A binder for this site on a bacterial GIY-YIG nuclease family protein faces a mixed chemical problem. The largely helical surface is crowded with positively charged lysines and arginines, yet it also exposes leucines, aromatic rings, a glutamate and a serine, each with different needs.

The target sequence: MSWYIYIIRCKDNRLYTGITKDLERRVKEHNSGYGCRFTKYRTPVQLVHSEEVISRPEALKRELEIKSLRRVKKLELIG

The starting nanobody: QVQLQESGGGLVQAGGSLRLSCAASGSDSKIDIMGWYRQAPGKEREQVAGINIDRITYYADSVKGRFTISRDNDTVYLQMNSLKPEDTAVYYCAAITEEYGYGDFDDGYWGQGTQVTVSS

In silico complex, binder last:
Amino acid sequence: MSWYIYIIRCKDNRLYTGITKDLERRVKEHNSGYGCRFTKYRTPVQLVHSEEVISRPEALKRELEIKSLRRVKKLELIG
Amino acid sequence: QVQLQESGGGLVQAGGSLRLSCAASGSDSKIDIMGWYRQAPGKEREQVAGINIDRITYYADSVKGRFTISRDNDTVYLQMNSLKPEDTAVYYCAAITEEYGYGDFDDGYWGQGTQVTVSS
Repeated sequence: MSWYIYIIRCKDNRLYTGITKDLERRVKEHNSGYGCRFTKYRTPVQLVHSEEVISRPEALKRELEIKSLRRVKKLELIG
Repeated sequence: QVQLQESGGGLVQAGGSLRLSCAASGSDSKIDIMGWYRQAPGKEREQVAGINIDRITYYADSVKGRFTISRDNDTVYLQMNSLKPEDTAVYYCAAITEEYGYGDFDDGYWGQGTQVTVSS
């Protein structure tokens, strides 16, 4: 099973970074208000970037790297 | 509000070592991510290394194997070994709290910077 690092764009244009084993399920959870506290009142959200890796440790490292980017650099990833 | 104080910068010869420290104070929330960034004259500020509350770490390719980030509560350290003239920059400590750490790091807290100069 693969792991995914993802970026979603919130209703207020804020970007949220997370990891999951199932992108479709996780985006649905965010949009139903059960994703996390940050996105609960910022729905709807839109998946705008994802990366696939083979392990959770690699996903966690990449998540940290992306979370630590300034917005202009995150936007470069999204394209 | 969170305040960050860097220390440990200075002048060192190529091949030498420095240890940077950064203490965070004034936070009412847990500090999730702490990290080091650097900016050389005329260049963009770049990530050097990061560490989260669970001690997951990230290093830029240019410093892997030479720099080590570590953390003790709200104090972060950067051990810089085998320094090169190319490492010359102002080094900034940065932190983001759990409440706001999921968004853009621009919303985080930044120190004033400490100069690191590596002479050949």

Residues are numbered sequentially along each chain, without an antibody numbering scheme. All structures here were modeled, so every effect on binding is a prediction, not a measurement. Each candidate was compared with the parent sequence, the best design up to that point.

## Candidate 1: position 102

Changing Y to F at position 102, in CDR3, was predicted to be harmless. Both rings rested against the target's Y16 and F38, suggesting that the hydroxyl added little. The parent sequence kept its tyrosine.

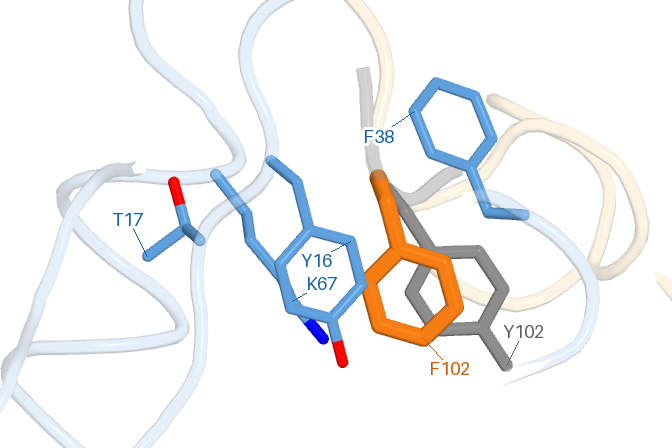
Y to F at position 102 near target Y16, F38 and K67, with the old side chain gray, the new one orange and target residues blue. Throughout, dashed lines are the polar contacts of just the one model drawn; a bond that most other predictions lack is treated as absent in the text.

## Candidate 2: position 106

With D to Q at position 106, also in CDR3, predicted affinity decreased sharply. The aspartate had lain against the target's R70 and hydrogen-bonded to the backbone of R71. The glutamine variant could not be placed reliably and was dropped. A longer, neutral side chain may suit these arginines poorly.

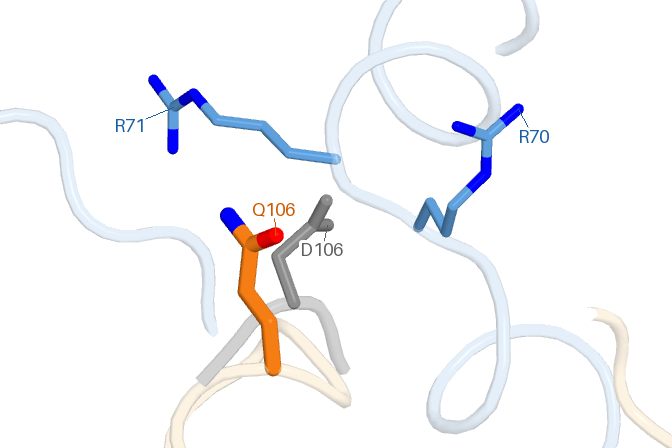
D to Q at position 106, beside target R70 and R71.

## Candidate 3: position 58

The CDR2 mutation Y to H at position 58 was predicted to be harmful. Tyrosine had covered the target's L64 and E65 and formed a hydrogen bond with E65. Histidine left the binding arrangement uncertain, so its contacts offered no explanation, and tyrosine stayed.

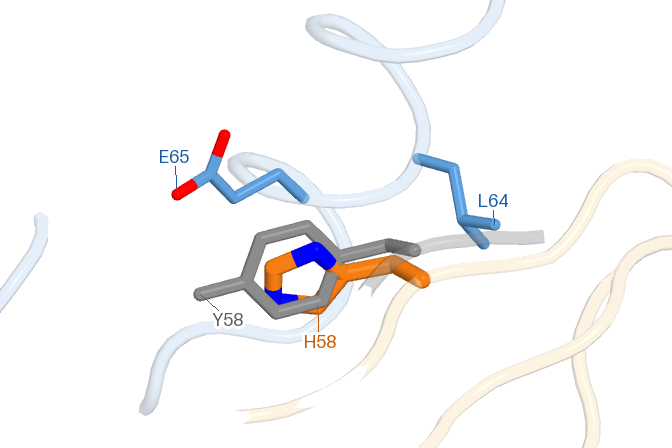
Y to H at position 58, with target L64 and E65.

## Candidate 4: position 50

Predicted affinity increased with G to N at position 50, in CDR2. Glycine had only grazed the target's L64, whereas asparagine reached L64 and S68 and hydrogen-bonded to the serine. It appeared to fill a gap while supplying a polar partner. This became the parent sequence.

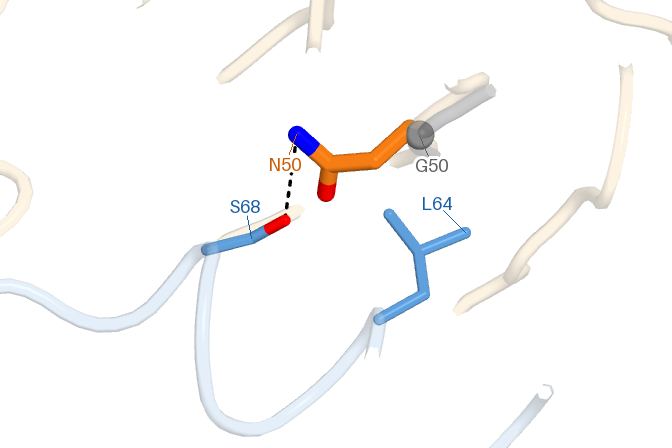
G to N at position 50, facing target L64 and S68.

## Candidate 5: position 58

Substituting Y to R at position 58 was predicted to be very harmful. In this parent, tyrosine still lay over the target's L64 and E65, though without its hydrogen bond. Arginine might seem a natural partner for E65, but no dependable complex emerged, and the mutation was discarded.

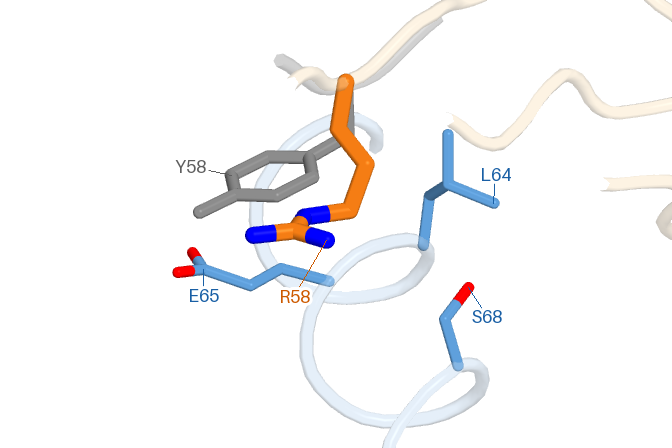
Y to R at position 58, near target L64, E65 and S68.

## Candidate 6: position 58

For Y to Q at position 58, predicted affinity was essentially unchanged. Glutamine took over the packing against the target's L64 and E65, so a ring was apparently not required.

Elsewhere, the binder's D32 gained a salt bridge to target K67, and the backbone of its T57 hydrogen-bonded to target K61. However, binder N50 lost touch with L64, and binder R45 approached the like-charged target R70. These shifts may have offset each other. The parent sequence was retained.

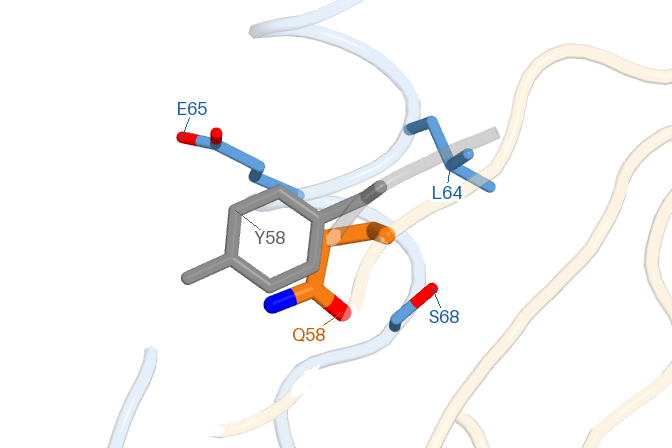
Y to Q at position 58, near target L64, E65 and S68.

## Candidate 7: position 105

In CDR3, F to V at position 105 was predicted to be helpful. Phenylalanine had sat against the target's S68, while valine leaned on R70. An arginine's hydrocarbon stem offers a nonpolar surface, which this compact side chain may have fitted well. Valine joined N50 in the parent sequence.

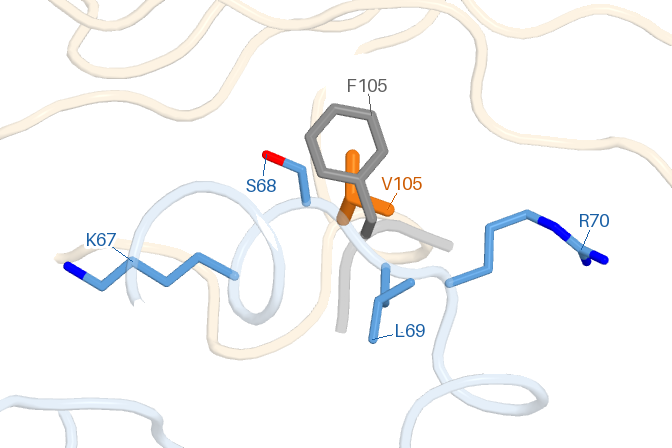
F to V at position 105, alongside target K67, S68, L69 and R70.

## Candidate 8: position 105

Predicted affinity decreased after V to K at position 105. Lysine gave up valine's contact with the target's R70 and found no lasting partner, perhaps because of repulsion from this positive patch.

The whole binder shifted. Its D104 lost a salt bridge to target K74, and its D106 let go of R70 and the R71 backbone. Binder Y58 gained a hydrogen bond to target E65, and binder E99 reached target Y16 and the T17 backbone, evidently without compensating. Valine stayed.

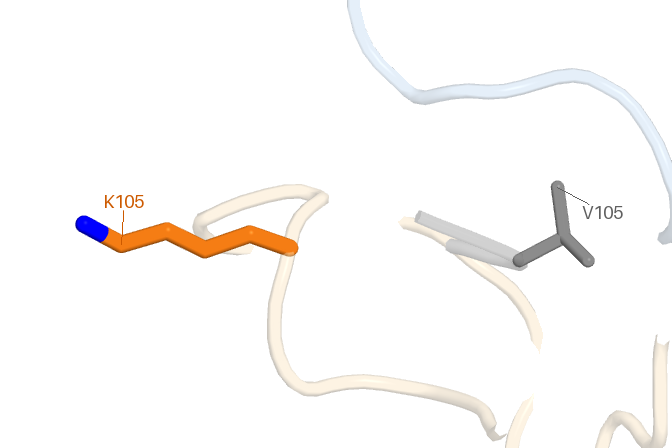
V to K at position 105, with the old binder laid onto the new pose and no target residue close enough to draw.

## Candidate 9: position 106

The mutation D to I at position 106 brought a large decrease in predicted affinity and was rejected. Aspartate had nestled against the target's R70 and R71 and hydrogen-bonded to the R71 backbone. Isoleucine, whose side chain cannot hydrogen-bond, held no stable contact. The binder's framework residue Q47 also came away from target S68.

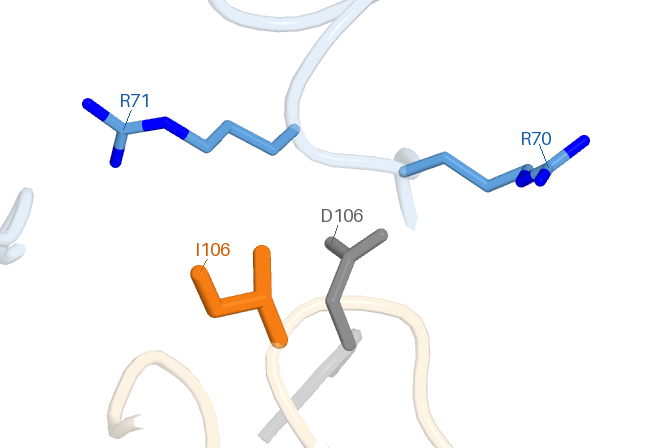
D to I at position 106, beside target R70 and R71.

## Candidate 10: position 50

Reverting N to G at position 50 was predicted to be harmful. The packing and hydrogen bond with the target's S68 disappeared, leaving only a glancing contact with L64. The binder's Y58 recovered its hydrogen bond to target E65, but that seemed a poor trade. Asparagine remained, now favored in a second background.

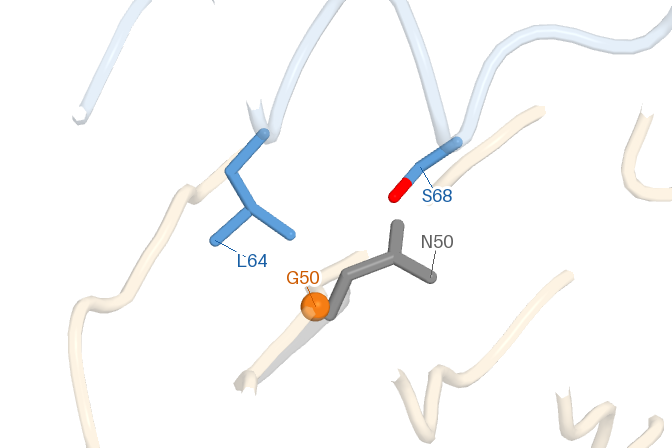
N to G at position 50, facing target L64 and S68.

## Candidate 11: position 104

Predicted affinity decreased steeply with D to V at position 104, in CDR3. Aspartate had packed against the target's R71 and formed salt bridges with R71 and K74. The valine variant had no trustworthy placement, plausibly because it removed that charge pairing, and it was set aside.

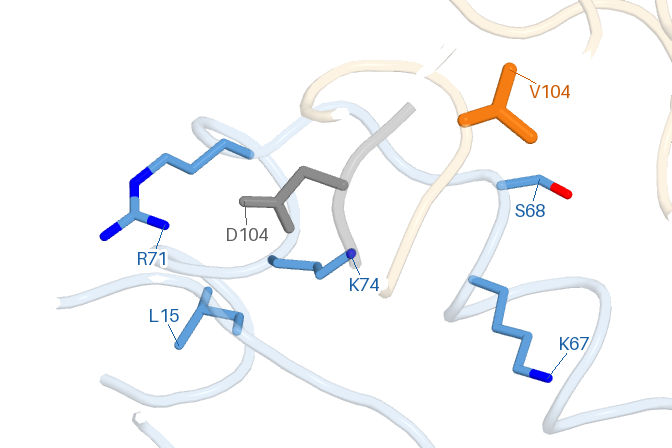
D to V at position 104, with the variant laid onto the earlier design's pose near target K67, R71 and K74.

## Candidate 12: position 33

In CDR1, I to D at position 33 was predicted to be strongly harmful. Isoleucine had rested on the target's L64 and K67. Although aspartate could in principle pair with that lysine, no convincing complex resulted. The spot probably needed nonpolar packing more than charge, and isoleucine was kept.

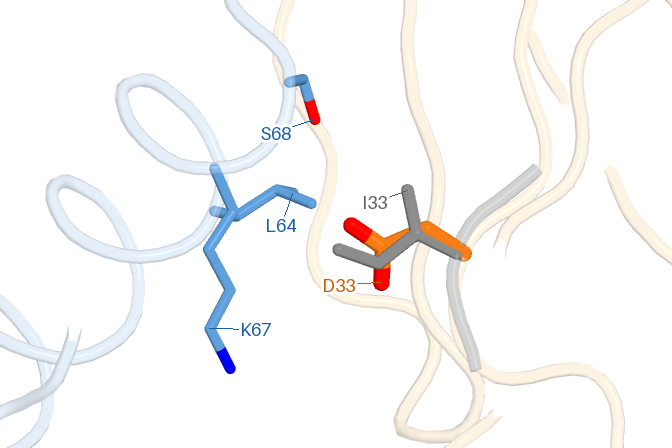
I to D at position 33, with the variant laid onto the earlier design's pose near target L64, K67 and S68.

## Candidate 13: position 102

Exchanging Y to D at position 102 was predicted to be harmless. In this parent, tyrosine only brushed the target's F38, and aspartate instead made a salt bridge with K67. The cost of drawing charges out of water may have canceled the benefit. The parent sequence did not change.

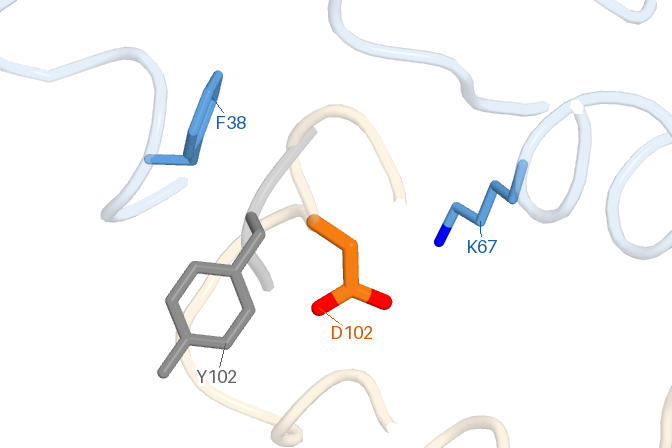
Y to D at position 102, near target F38 and K67.

## Candidate 14: position 106

With D to G at position 106, predicted affinity decreased greatly. Glycine preserved neither the packing on the target's R70 and R71 nor the hydrogen bond to the R71 backbone. Together with glutamine and isoleucine, this suggested a specific need for the short, negative aspartate, which stayed.

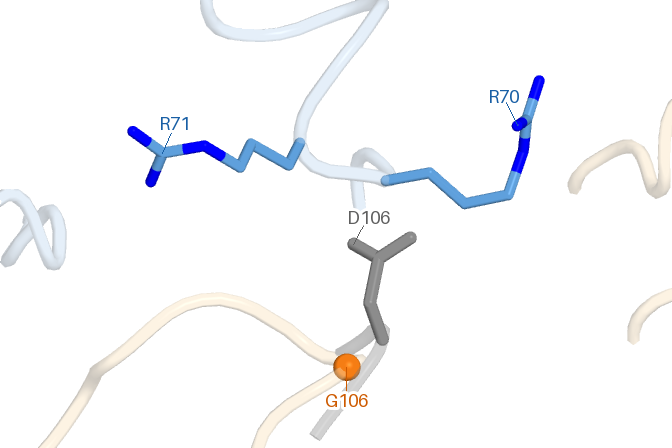
D to G at position 106, beside target R70 and R71.

## Candidate 15: position 52

The CDR2 mutation N to R at position 52 was predicted to be harmful. Asparagine had scarcely met the target's L64, whereas arginine packed against it and formed a salt bridge with E63. These added contacts did not explain the outcome, though the target's nearby positive charges may have mattered. Asparagine was retained.

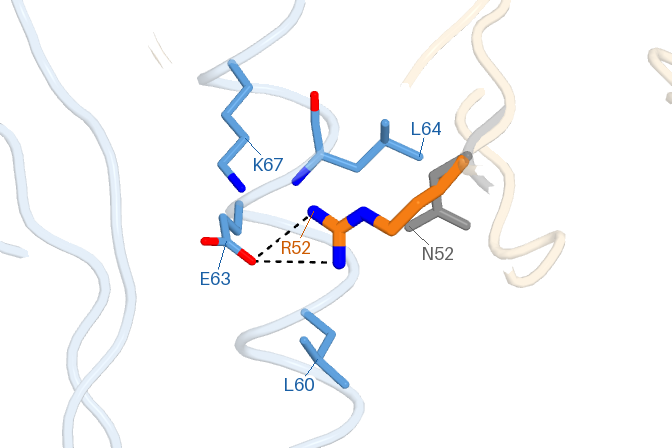
N to R at position 52, among target L60, E63, L64 and K67.

## Candidate 16: position 56

Predicted affinity decreased for I to K at position 56, in CDR2. Isoleucine had spanned the target's L60, K61 and L64, but lysine touched only L60. Lost nonpolar coverage and a positive charge near K61 were both plausible causes. The mutation was not kept.

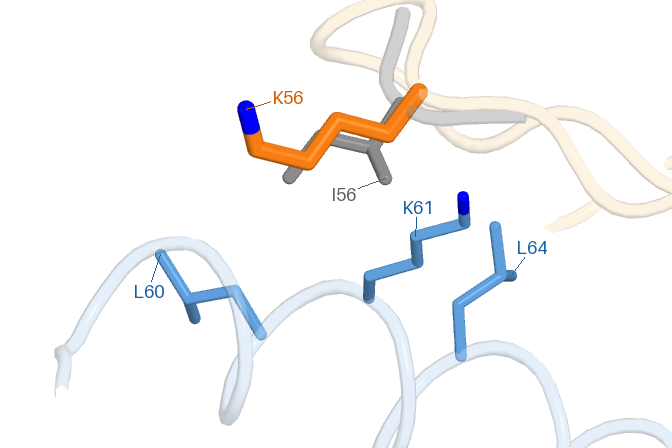
I to K at position 56, against target L60, K61 and L64.

## Candidate 17: position 99

Changing E to P at position 99, in CDR3, was predicted to be helpful. Glutamate's salt bridge with the target's R37 vanished, and proline only skimmed F38, but the binder's neighboring E98 now packed against R37. Proline restricts the backbone and may have favored a better loop shape, although the contacts could not establish that. It was carried forward.

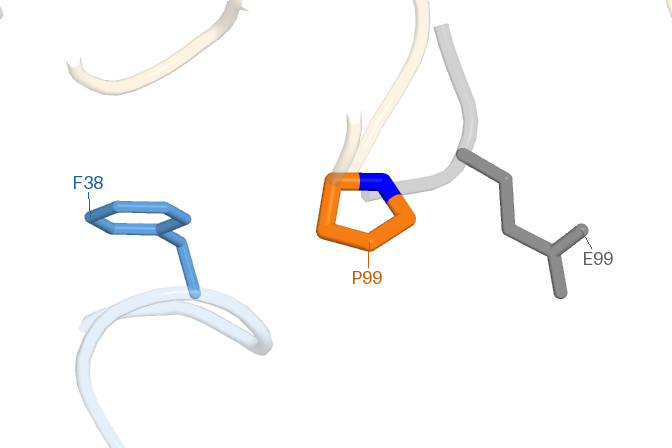
E to P at position 99 near target F38, with the old binder laid onto the new pose.

## What the predictions favor

The best design combined G to N at position 50, F to V at position 105 and E to P at position 99. Its predicted affinity was far higher than that of the starting nanobody, and its interface was modeled with moderate confidence.

The final sequence: QVQLQESGGGLVQAGGSLRLSCAASGSDSKIDIMGWYRQAPGKEREQVANINIDRITYYADSVKGRFTISRDNDTVYLQMNSLKPEDTAVYYCAAITEPYGYGDVDDGYWGQGTQVTVSS

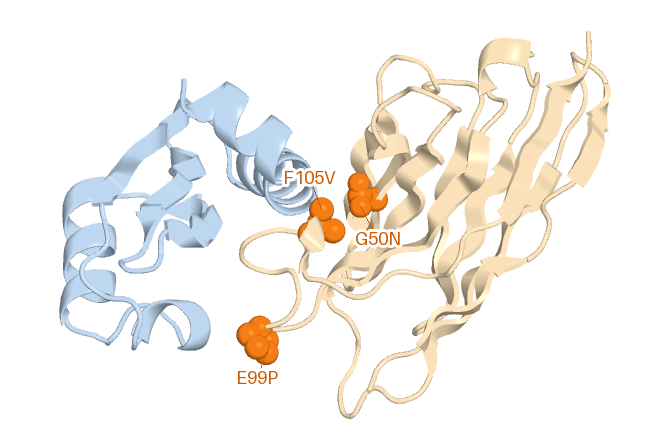
The whole final complex, with the target pale blue, the binder pale orange and side chains that differ from the start as orange spheres.

The predictions favor short, acidic side chains at binder positions 104 and 106, facing the target's R70, R71 and K74 patch, with a compact nonpolar residue between them at 105. Around target L64, they favor isoleucines at binder positions 33 and 56, plus an asparagine at 50 to hydrogen-bond with target S68. Binder position 58 accepted tyrosine or glutamine but not histidine or arginine, position 102 tolerated both aromatic and acidic residues, and position 99 did better with proline than glutamate.

The changes to avoid are replacing either key aspartate, putting a charge in place of either isoleucine, and adding positive residues, which lowered predicted affinity at 52, 56, 58 and 105. A salt bridge alone did not guarantee a predicted gain, so charge pairing is best used where it also preserves the packing.